# Side-chain recognition between a minibinder and phytoene synthase

The target was phytoene synthase from Chromatiales.

Target sequence: MIPRVTALLAWPVEVKLREAPLVPVTEPANLGDLIAHYRARLPAFRPAWFKRLGKADQARVDGLITAVLMLDGWLDAHADWAAGHAMRLPADTLAEMRVTDSHWREKRVDFAFRRFNEHFAGQIRGVLQGAAALGQPWLGGWRYRLTIARVEQILRERQVDPSLWFTDRTERHGMARPMAAARVAWRVLTGRG

Starting binder sequence: NRRIRRTAEIAGTLLRILREAGEVGDEAQRRSFREGRRLYRAIRAAMGDEERFFRYFRRFIRVFPRFVKYNLPDLGIDEEADVERVVRRVR

The predicted pose of the binder on its target:
């Protein structure tokens, strides 16, 4: 089975490069611990040309991958909870914002859940913001632009309807994903942004 | 040569989008993928001949905006104008 996170990246990732599991043994205590967990896994998701990039661009690509991994974990959070696995969400933030076990059990979208959603989406966007420079050469940066656009579309959709965080990812294999990719690719190629 | 290599990578990415659409779409999307795949193979075979390469690339790129226009009418696609714009930018 190919990890679902690879569908978010606009570059190929070989299965043999995925040696560390994405699901942690215990919930990360805070955002720093979550990012550290992902930092250890970054090499498995880097593009084949990663080592040819300058150091600044390597850091930007790693930041982009980190944002993708954070989104991937958020997309799987309810399924992880239901399976009895550690969720890839910062435990201290969940506690502070009073997102409790009943939210996951009841699929409840109340004020607390909406606030957490806005906050954690903001953290993903903060990590993502550093990657914007990767898209400067219009042909050389299109893979990064496409990856960024996929992340933003998913976050935007779930800002409008947070109940989508509780849906099964496999039920989203329809035309929406290839059409989002097509829209971005065509705008980049034609110079419409 | 570097330009040709990058352009071939663009075609490969567009082909992957067509493949995904064909996996979840109807016969029209599957037909777009098969046509795209055939032309992509011609592009790869022509990488040593710039005139043939861009001739096949132009045909390939026409498959993609046709697919986009059919599925995303809100983008205001003008097939001929947009194809020429893309070809001009990759050369």
């Amino acid at each position: 089975m190919i990890p679902r996170v690879t569908a978010l990246l606009a570059w190929p990732v070989e299965v043999k490069l995925r040696e560390a599991p994405l699901v942690p043994v215990t919930e990360p205590a805070n955002l720093g611990d979550l990012i550290a967990h992902y930092r250890a896994r970054l090499p498995a998701f880097r593009p084949a040309w990663f080592k040819r990039l300058g150091k600044a661009d390597q850091a930007r690509v790693d930041g982009l991958i980190t944002a993708v991994l954070m989104l991937d974990g958020w997309l799987d959070a309810h399924a992880d909870w239901a399976a009895g696995h550690a969720m890839r969400l910062p435990a201290d933030t969940l506690a502070e914002m009073r997102v409790t076990d009943s939210h996951w059990r009841e699929k409840r979208v109340d004020f607390a859940f909406r606030r957490f959603n806005e906050h954690f989406a903001g953290q993903i966007r903060g990590v993502l913001q550093g990657a914007a420079a990767l898209g400067q050469p219009w042909l050389g940066g299109w893979r990064y632009r496409l990856t960024i656009a996929r992340v933003e579309q998913i976050l935007r959709e779930r800002q409008v309807d947070p109940s989508l965080w509780f849906t099964d990812r496999t039920e989203r294999h329809g035309m929406a994903r290839p059409m989002a990719a097509a829209r971005v690719a065509w705008r980049v190629l034609t110079g419409r942004g | 040569n570097r330009r040709i290599r990058r352009t071939a990578e663009i075609a490969g990415t567009l082909l992957r989008i067509l493949r995904e659409a064909g996996e979840v779409g109807d016969e029209a999307q599957r037909r777009s993928f098969r046509e795209g795949r055939r032309l992509y193979r011609a592009i790869r075979a022509a990488m040593g001949d710039e005139e043939r390469f861009f001739r096949y690339f132009r045909r390939f790129i026409r498959v993609f905006p046709r697919f986009v226009k059919y599925n995303l009418p809100d983008l205001g696609i003008d097939e001929e104008a947009d194809v020429e714009r893309v070809v001009r930018r990759v050369r």

All structures and binding effects described here were predicted by computation, not measured experimentally.

## Around target W138 and L189

Round 1 made the binder substitutions I10→F and P65→A. I10 had rested against target L139, W142 and L189, and P65 against target W186. The variant was far superior by the score and became the running best. F10 exchanged target L139 for W138, while A65 stayed on W186. Removing proline may have relieved strain in the binder's third helix, but neither substitution was tested alone.

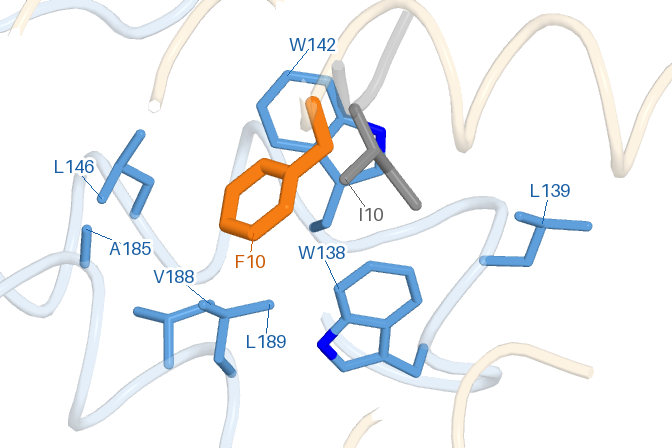
I10→F near target W138, L139, W142 and L189, with the old side chain gray, the new one orange and target residues blue. Dashes in these pictures mark polar contacts in a single prediction; a bond that most other predictions lack is treated as absent in the text.

Round 2 combined E20→Y with R89→E. Binder E20 had touched target P178 and formed a salt bridge with R177, while binder R89 lay on target W138 and hydrogen-bonded to the backbone of V188 and L189. Predicted stability hardly changed, and the running best stood. Y20 kept both neighbors without the salt bridge, and E89 lost steady contact. The contacts did not explain why these losses cost so little.

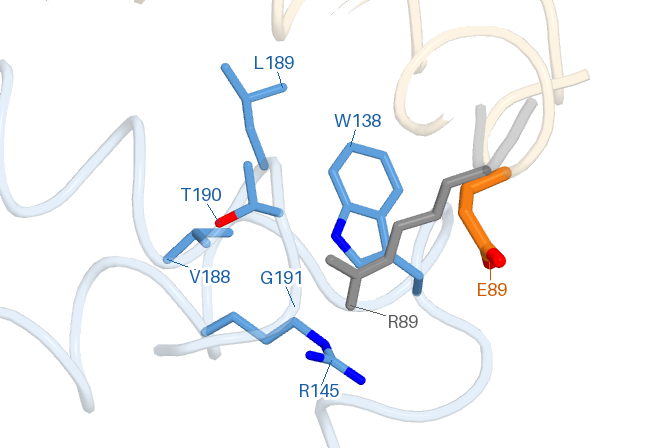
R89→E beside target W138, R145, V188 and L189.

Round 3 paired the reversal F10→I with Q29→N. F10 had contacted target W138, W142 and L189, and Q29 had met target M175. The pair was predicted to stabilize the complex greatly and was carried forward. I10 touched target W138 and W142, N29 only grazed M175, and binder V86 gained target W186 and T190. Since opposite changes at position 10 had both accompanied gains, their partner substitutions may have mattered more.

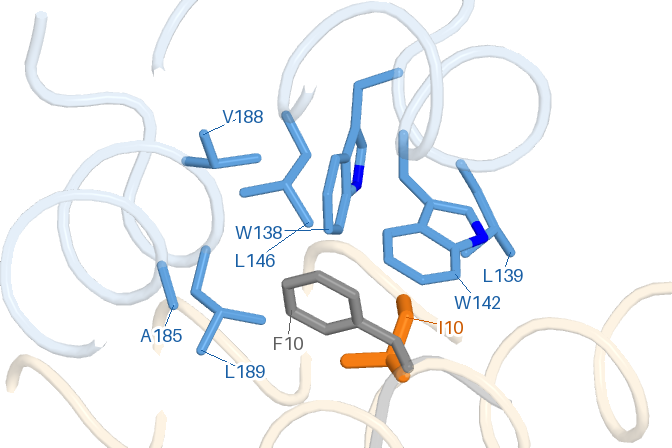
F10→I among target W138, W142 and L189.

Round 4 introduced G25→M and V86→F. G25, in a binder loop, had skimmed target M175, and V86, in the fourth helix, had nestled against target W186, L189 and T190. The result was far inferior by the score and was dropped. M25 found no steady partner, and F86 retained only L189. The ring may have been too large for the valine's site, or the loop may have needed glycine's flexibility.

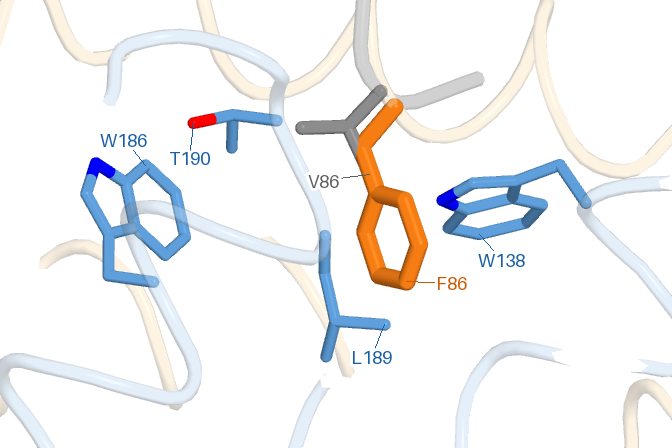
V86→F beside target W186, L189 and T190.

## Along the target from R177 to R192

Round 5 tested I17→V and I77→N. I17, in the binder's first helix, had covered target P178, A181 and A182, while loop residue I77 leaned on target W186. A large destabilization was predicted, so the running best remained. V17 reached only A182, and N77 left W186. Both substitutions removed nonpolar surface, a plausible cause of the decline.

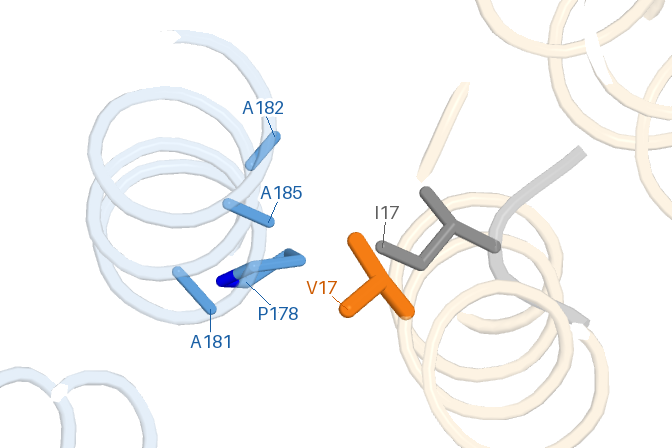
I17→V facing target P178, A181 and A182.

In round 6, E20→I and D74→R replaced binder carboxylates that had paired with target R177 and R183, respectively. By the score, this variant was far inferior, and it was set aside. I20 touched only target P178, and R74 had no lasting contact. Because round 2 had tolerated losing the E20 bridge, placing a positive charge near target R183 seemed the likelier cause.

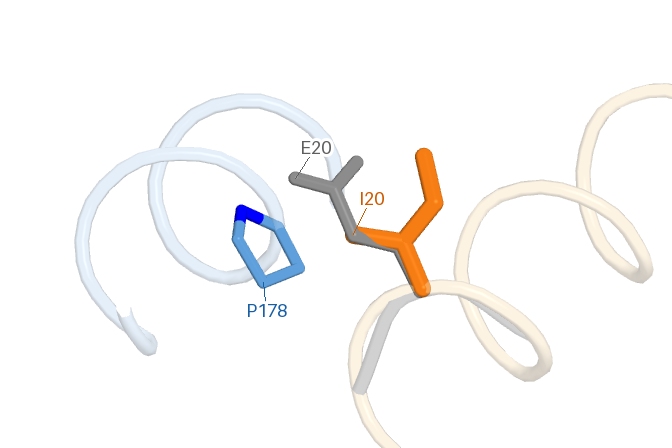
E20→I near target P178, with the old binder superimposed on the new pose.

Round 7 changed adjacent binder residues through R85→Y and V86→D. R85 had touched target T190, close to the like charge of R192, and V86 had contacted target W186, L189 and T190. The pair was predicted to destabilize the complex severely and was rejected. Y85 stayed on T190, D86 kept only L189, and binder R89 lost its hydrogen bond to target V188. Stripping water from a carboxylate in this largely nonpolar site was probably costly.

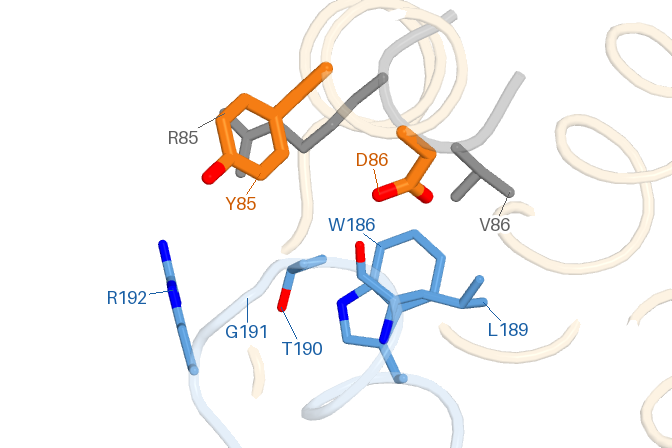
V86→D and R85→Y near target W186, L189, T190 and R192.

Round 8 tried E20→A and R89→K, at the binder's salt bridge to target R177 and its hydrogen bonds to the target backbone at V188 and L189. The variant was about level by the score and was not adopted. A20 scarcely reached target P178, while K89 lay against target W138, L189 and T190 without those hydrogen bonds. As in round 2, these polar interactions appeared dispensable.

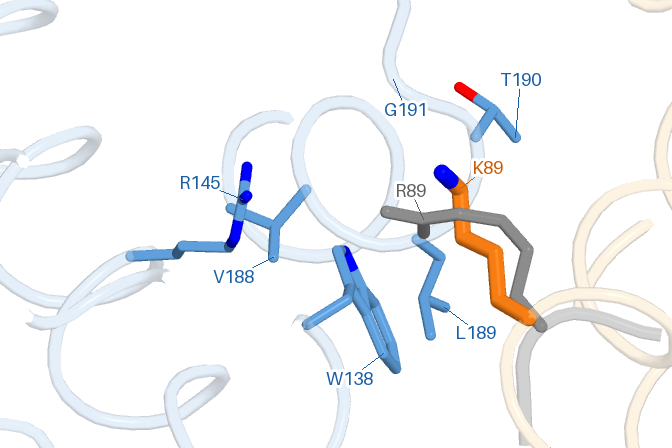
R89→K alongside target W138, L189 and T190.

Round 9 brought I17→L and E20→L. I17 had spanned target P178, A181 and A182, and E20 had met target R177 and P178. The complex was predicted to be much less stable, leaving the running best in place. L17 retained only A181, and L20 only P178. Together with round 5, this suggested that position 17 depended on isoleucine's particular shape, although neither round isolated it.

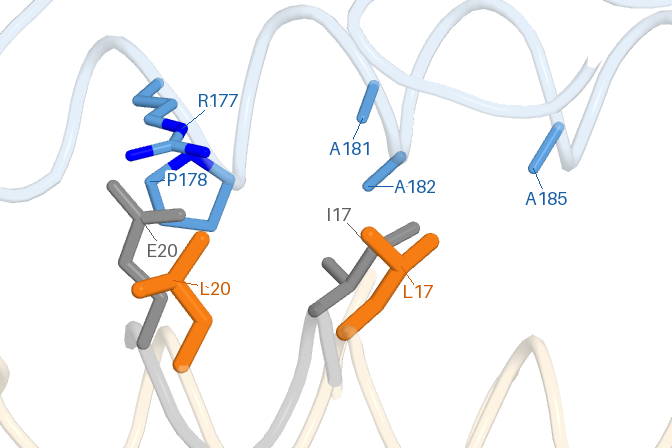
I17→L and E20→L opposite target R177, P178, A181 and A182.

## Around target M175, P178 and M179

Round 10 joined R6→K to A21→M. Binder R6 had lain against target L139 and G140, and binder A21 against target M175 and P178. Predicted stability was essentially unchanged, and neither substitution was kept. K6 preserved the old contacts, while M21 added target M179 and binder F67 lost it. One contact may simply have replaced the other.

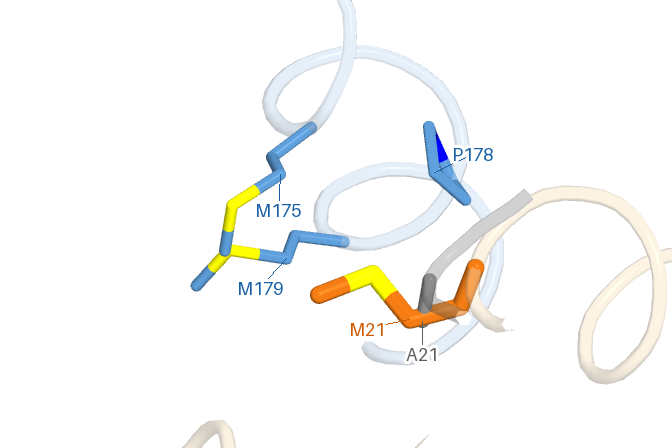
A21→M beside target M175, P178 and M179.

Round 11 made F67→Y and D82→N. F67 had touched target M179, while D82 had contacted target W186 and formed a salt bridge with R192. The variant proved far inferior by the score and was discarded. Y67 shifted to target A182, and N82 stayed on W186 without the bridge. The lost charge pairing was a plausible cause, though this round could not separate it from the ring's movement.

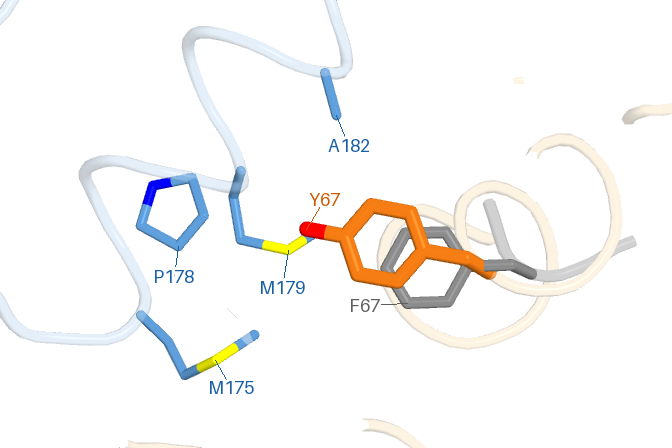
F67→Y near target P178, M179 and A182.

The substitutions of round 12 were A21→L and R85→K. A21 had sat against target M175 and P178, and R85 against target T190. They were predicted to destabilize the complex strongly and went no further. L21 added target M179 and K85 hydrogen-bonded to the T190 backbone, but binder I17 lost target P178 and binder E20 lost target R177. Branched leucine may have fitted less easily than flexible methionine, although similar contact losses in round 10 left this uncertain.

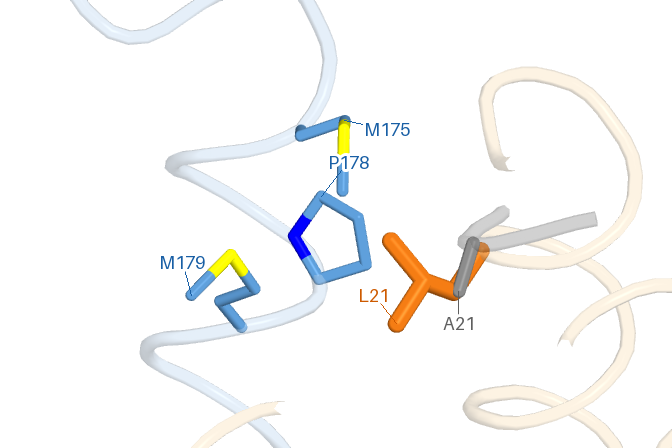
A21→L against target M175, P178 and M179.

Round 13 combined E20→K, at the partner of target R177, with G25→F, at the glycine that brushed target M175. The score placed the variant far below the running best, which was retained. K20 touched only target P178 and F25 reached M179, while binder A21 lost target M175 and P178. Repulsion from R177 or a distorted binder loop could have been responsible.

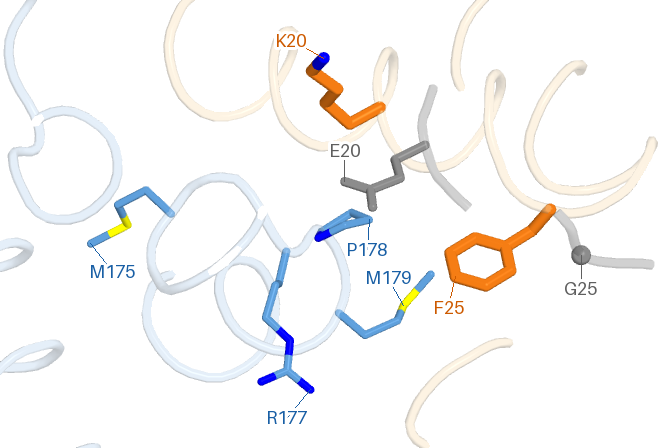
E20→K and G25→F around target M175, R177, P178 and M179.

Round 14 exchanged binder alanines through A21→S and A65→M. A21 had met target M175 and P178, and A65 target W186. A large predicted destabilization ruled the pair out. Both new residues kept those neighbors, but binder E20 parted from target R177 and binder F64 from target W186. Serine's hydroxyl may have suited its nonpolar surroundings poorly, or methionine may have crowded F64.

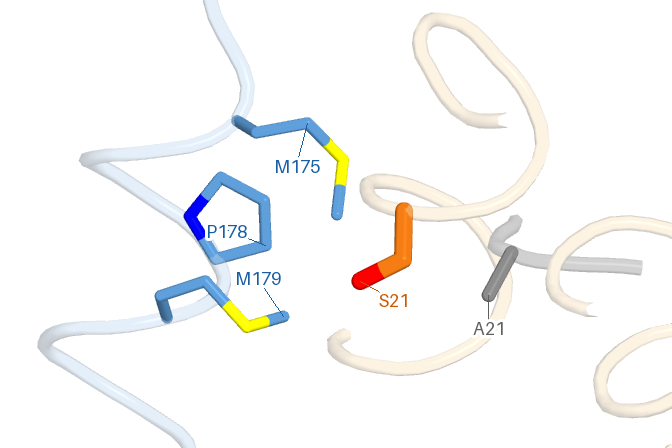
A21→S next to target M175, P178 and M179.

Round 15 coupled F67→Y with D82→E. In the running best, F67 rested on target M179, and D82 engaged target W186 and R192. The variant was comparable by the score and did not replace it. Y67 touched target A182 and hydrogen-bonded to the P178 backbone, while E82 preserved the salt bridge. The contrast with round 11, which shared the tyrosine, suggested that negative charge at position 82 mattered.

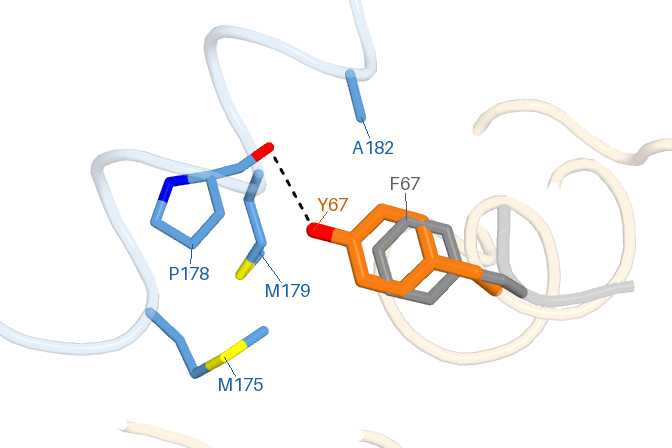
F67→Y among target M175, P178, M179 and A182.

## At target W138 and L139

Round 16 introduced R52→E and V90→M. Binder R52 had made no steady target contact, whereas V90 had touched target W138 and L139. The pair was predicted to destabilize the complex greatly and was not kept. E52 also lacked a target partner, M90 only brushed L139, and binder R3 and R6 lost target L139 and G140, respectively. Methionine may have unsettled this patch, though an indirect effect of the charge reversal remained possible.

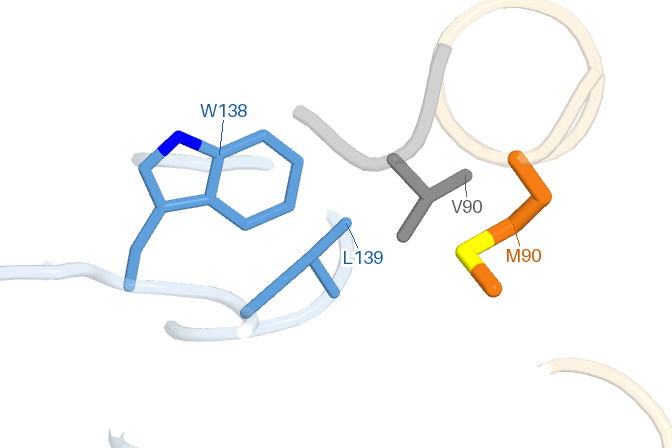
V90→M beside target W138 and L139.

## The interface as a whole

The overall best design came from round 3. It differed from the start only by Q29→N and P65→A, which together made it far superior by the score.

Final binder sequence: NRRIRRTAEIAGTLLRILREAGEVGDEANRRSFREGRRLYRAIRAAMGDEERFFRYFRRFIRVFARFVKYNLPDLGIDEEADVERVVRRVR

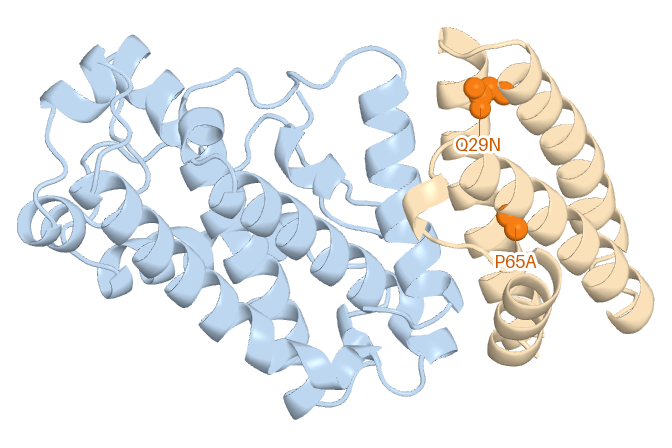
The final complex, with the target pale blue, the binder pale orange and the side chains from Q29→N and P65→A as orange spheres.

The predictions favored closely fitted nonpolar side chains on the target's helices. Binder I10 and V90 covered the region of target W138, binder I17 fitted target P178, A181 and A182, and binder F64, A65, I77 and V86 surrounded target W186. Acidic residues were favored at binder positions 74 and 82, opposite target R183 and R192. Binder positions 20 and 89 were more permissive, and position 21 accepted alanine or methionine.

Because substitutions came in pairs, the cautions remained inferences. The predictions argued against reshaping binder I17, replacing G25 with a large residue, enlarging V86 or V90, putting polar groups at positions 77 or 86, and giving up the negative charges at 74 and 82.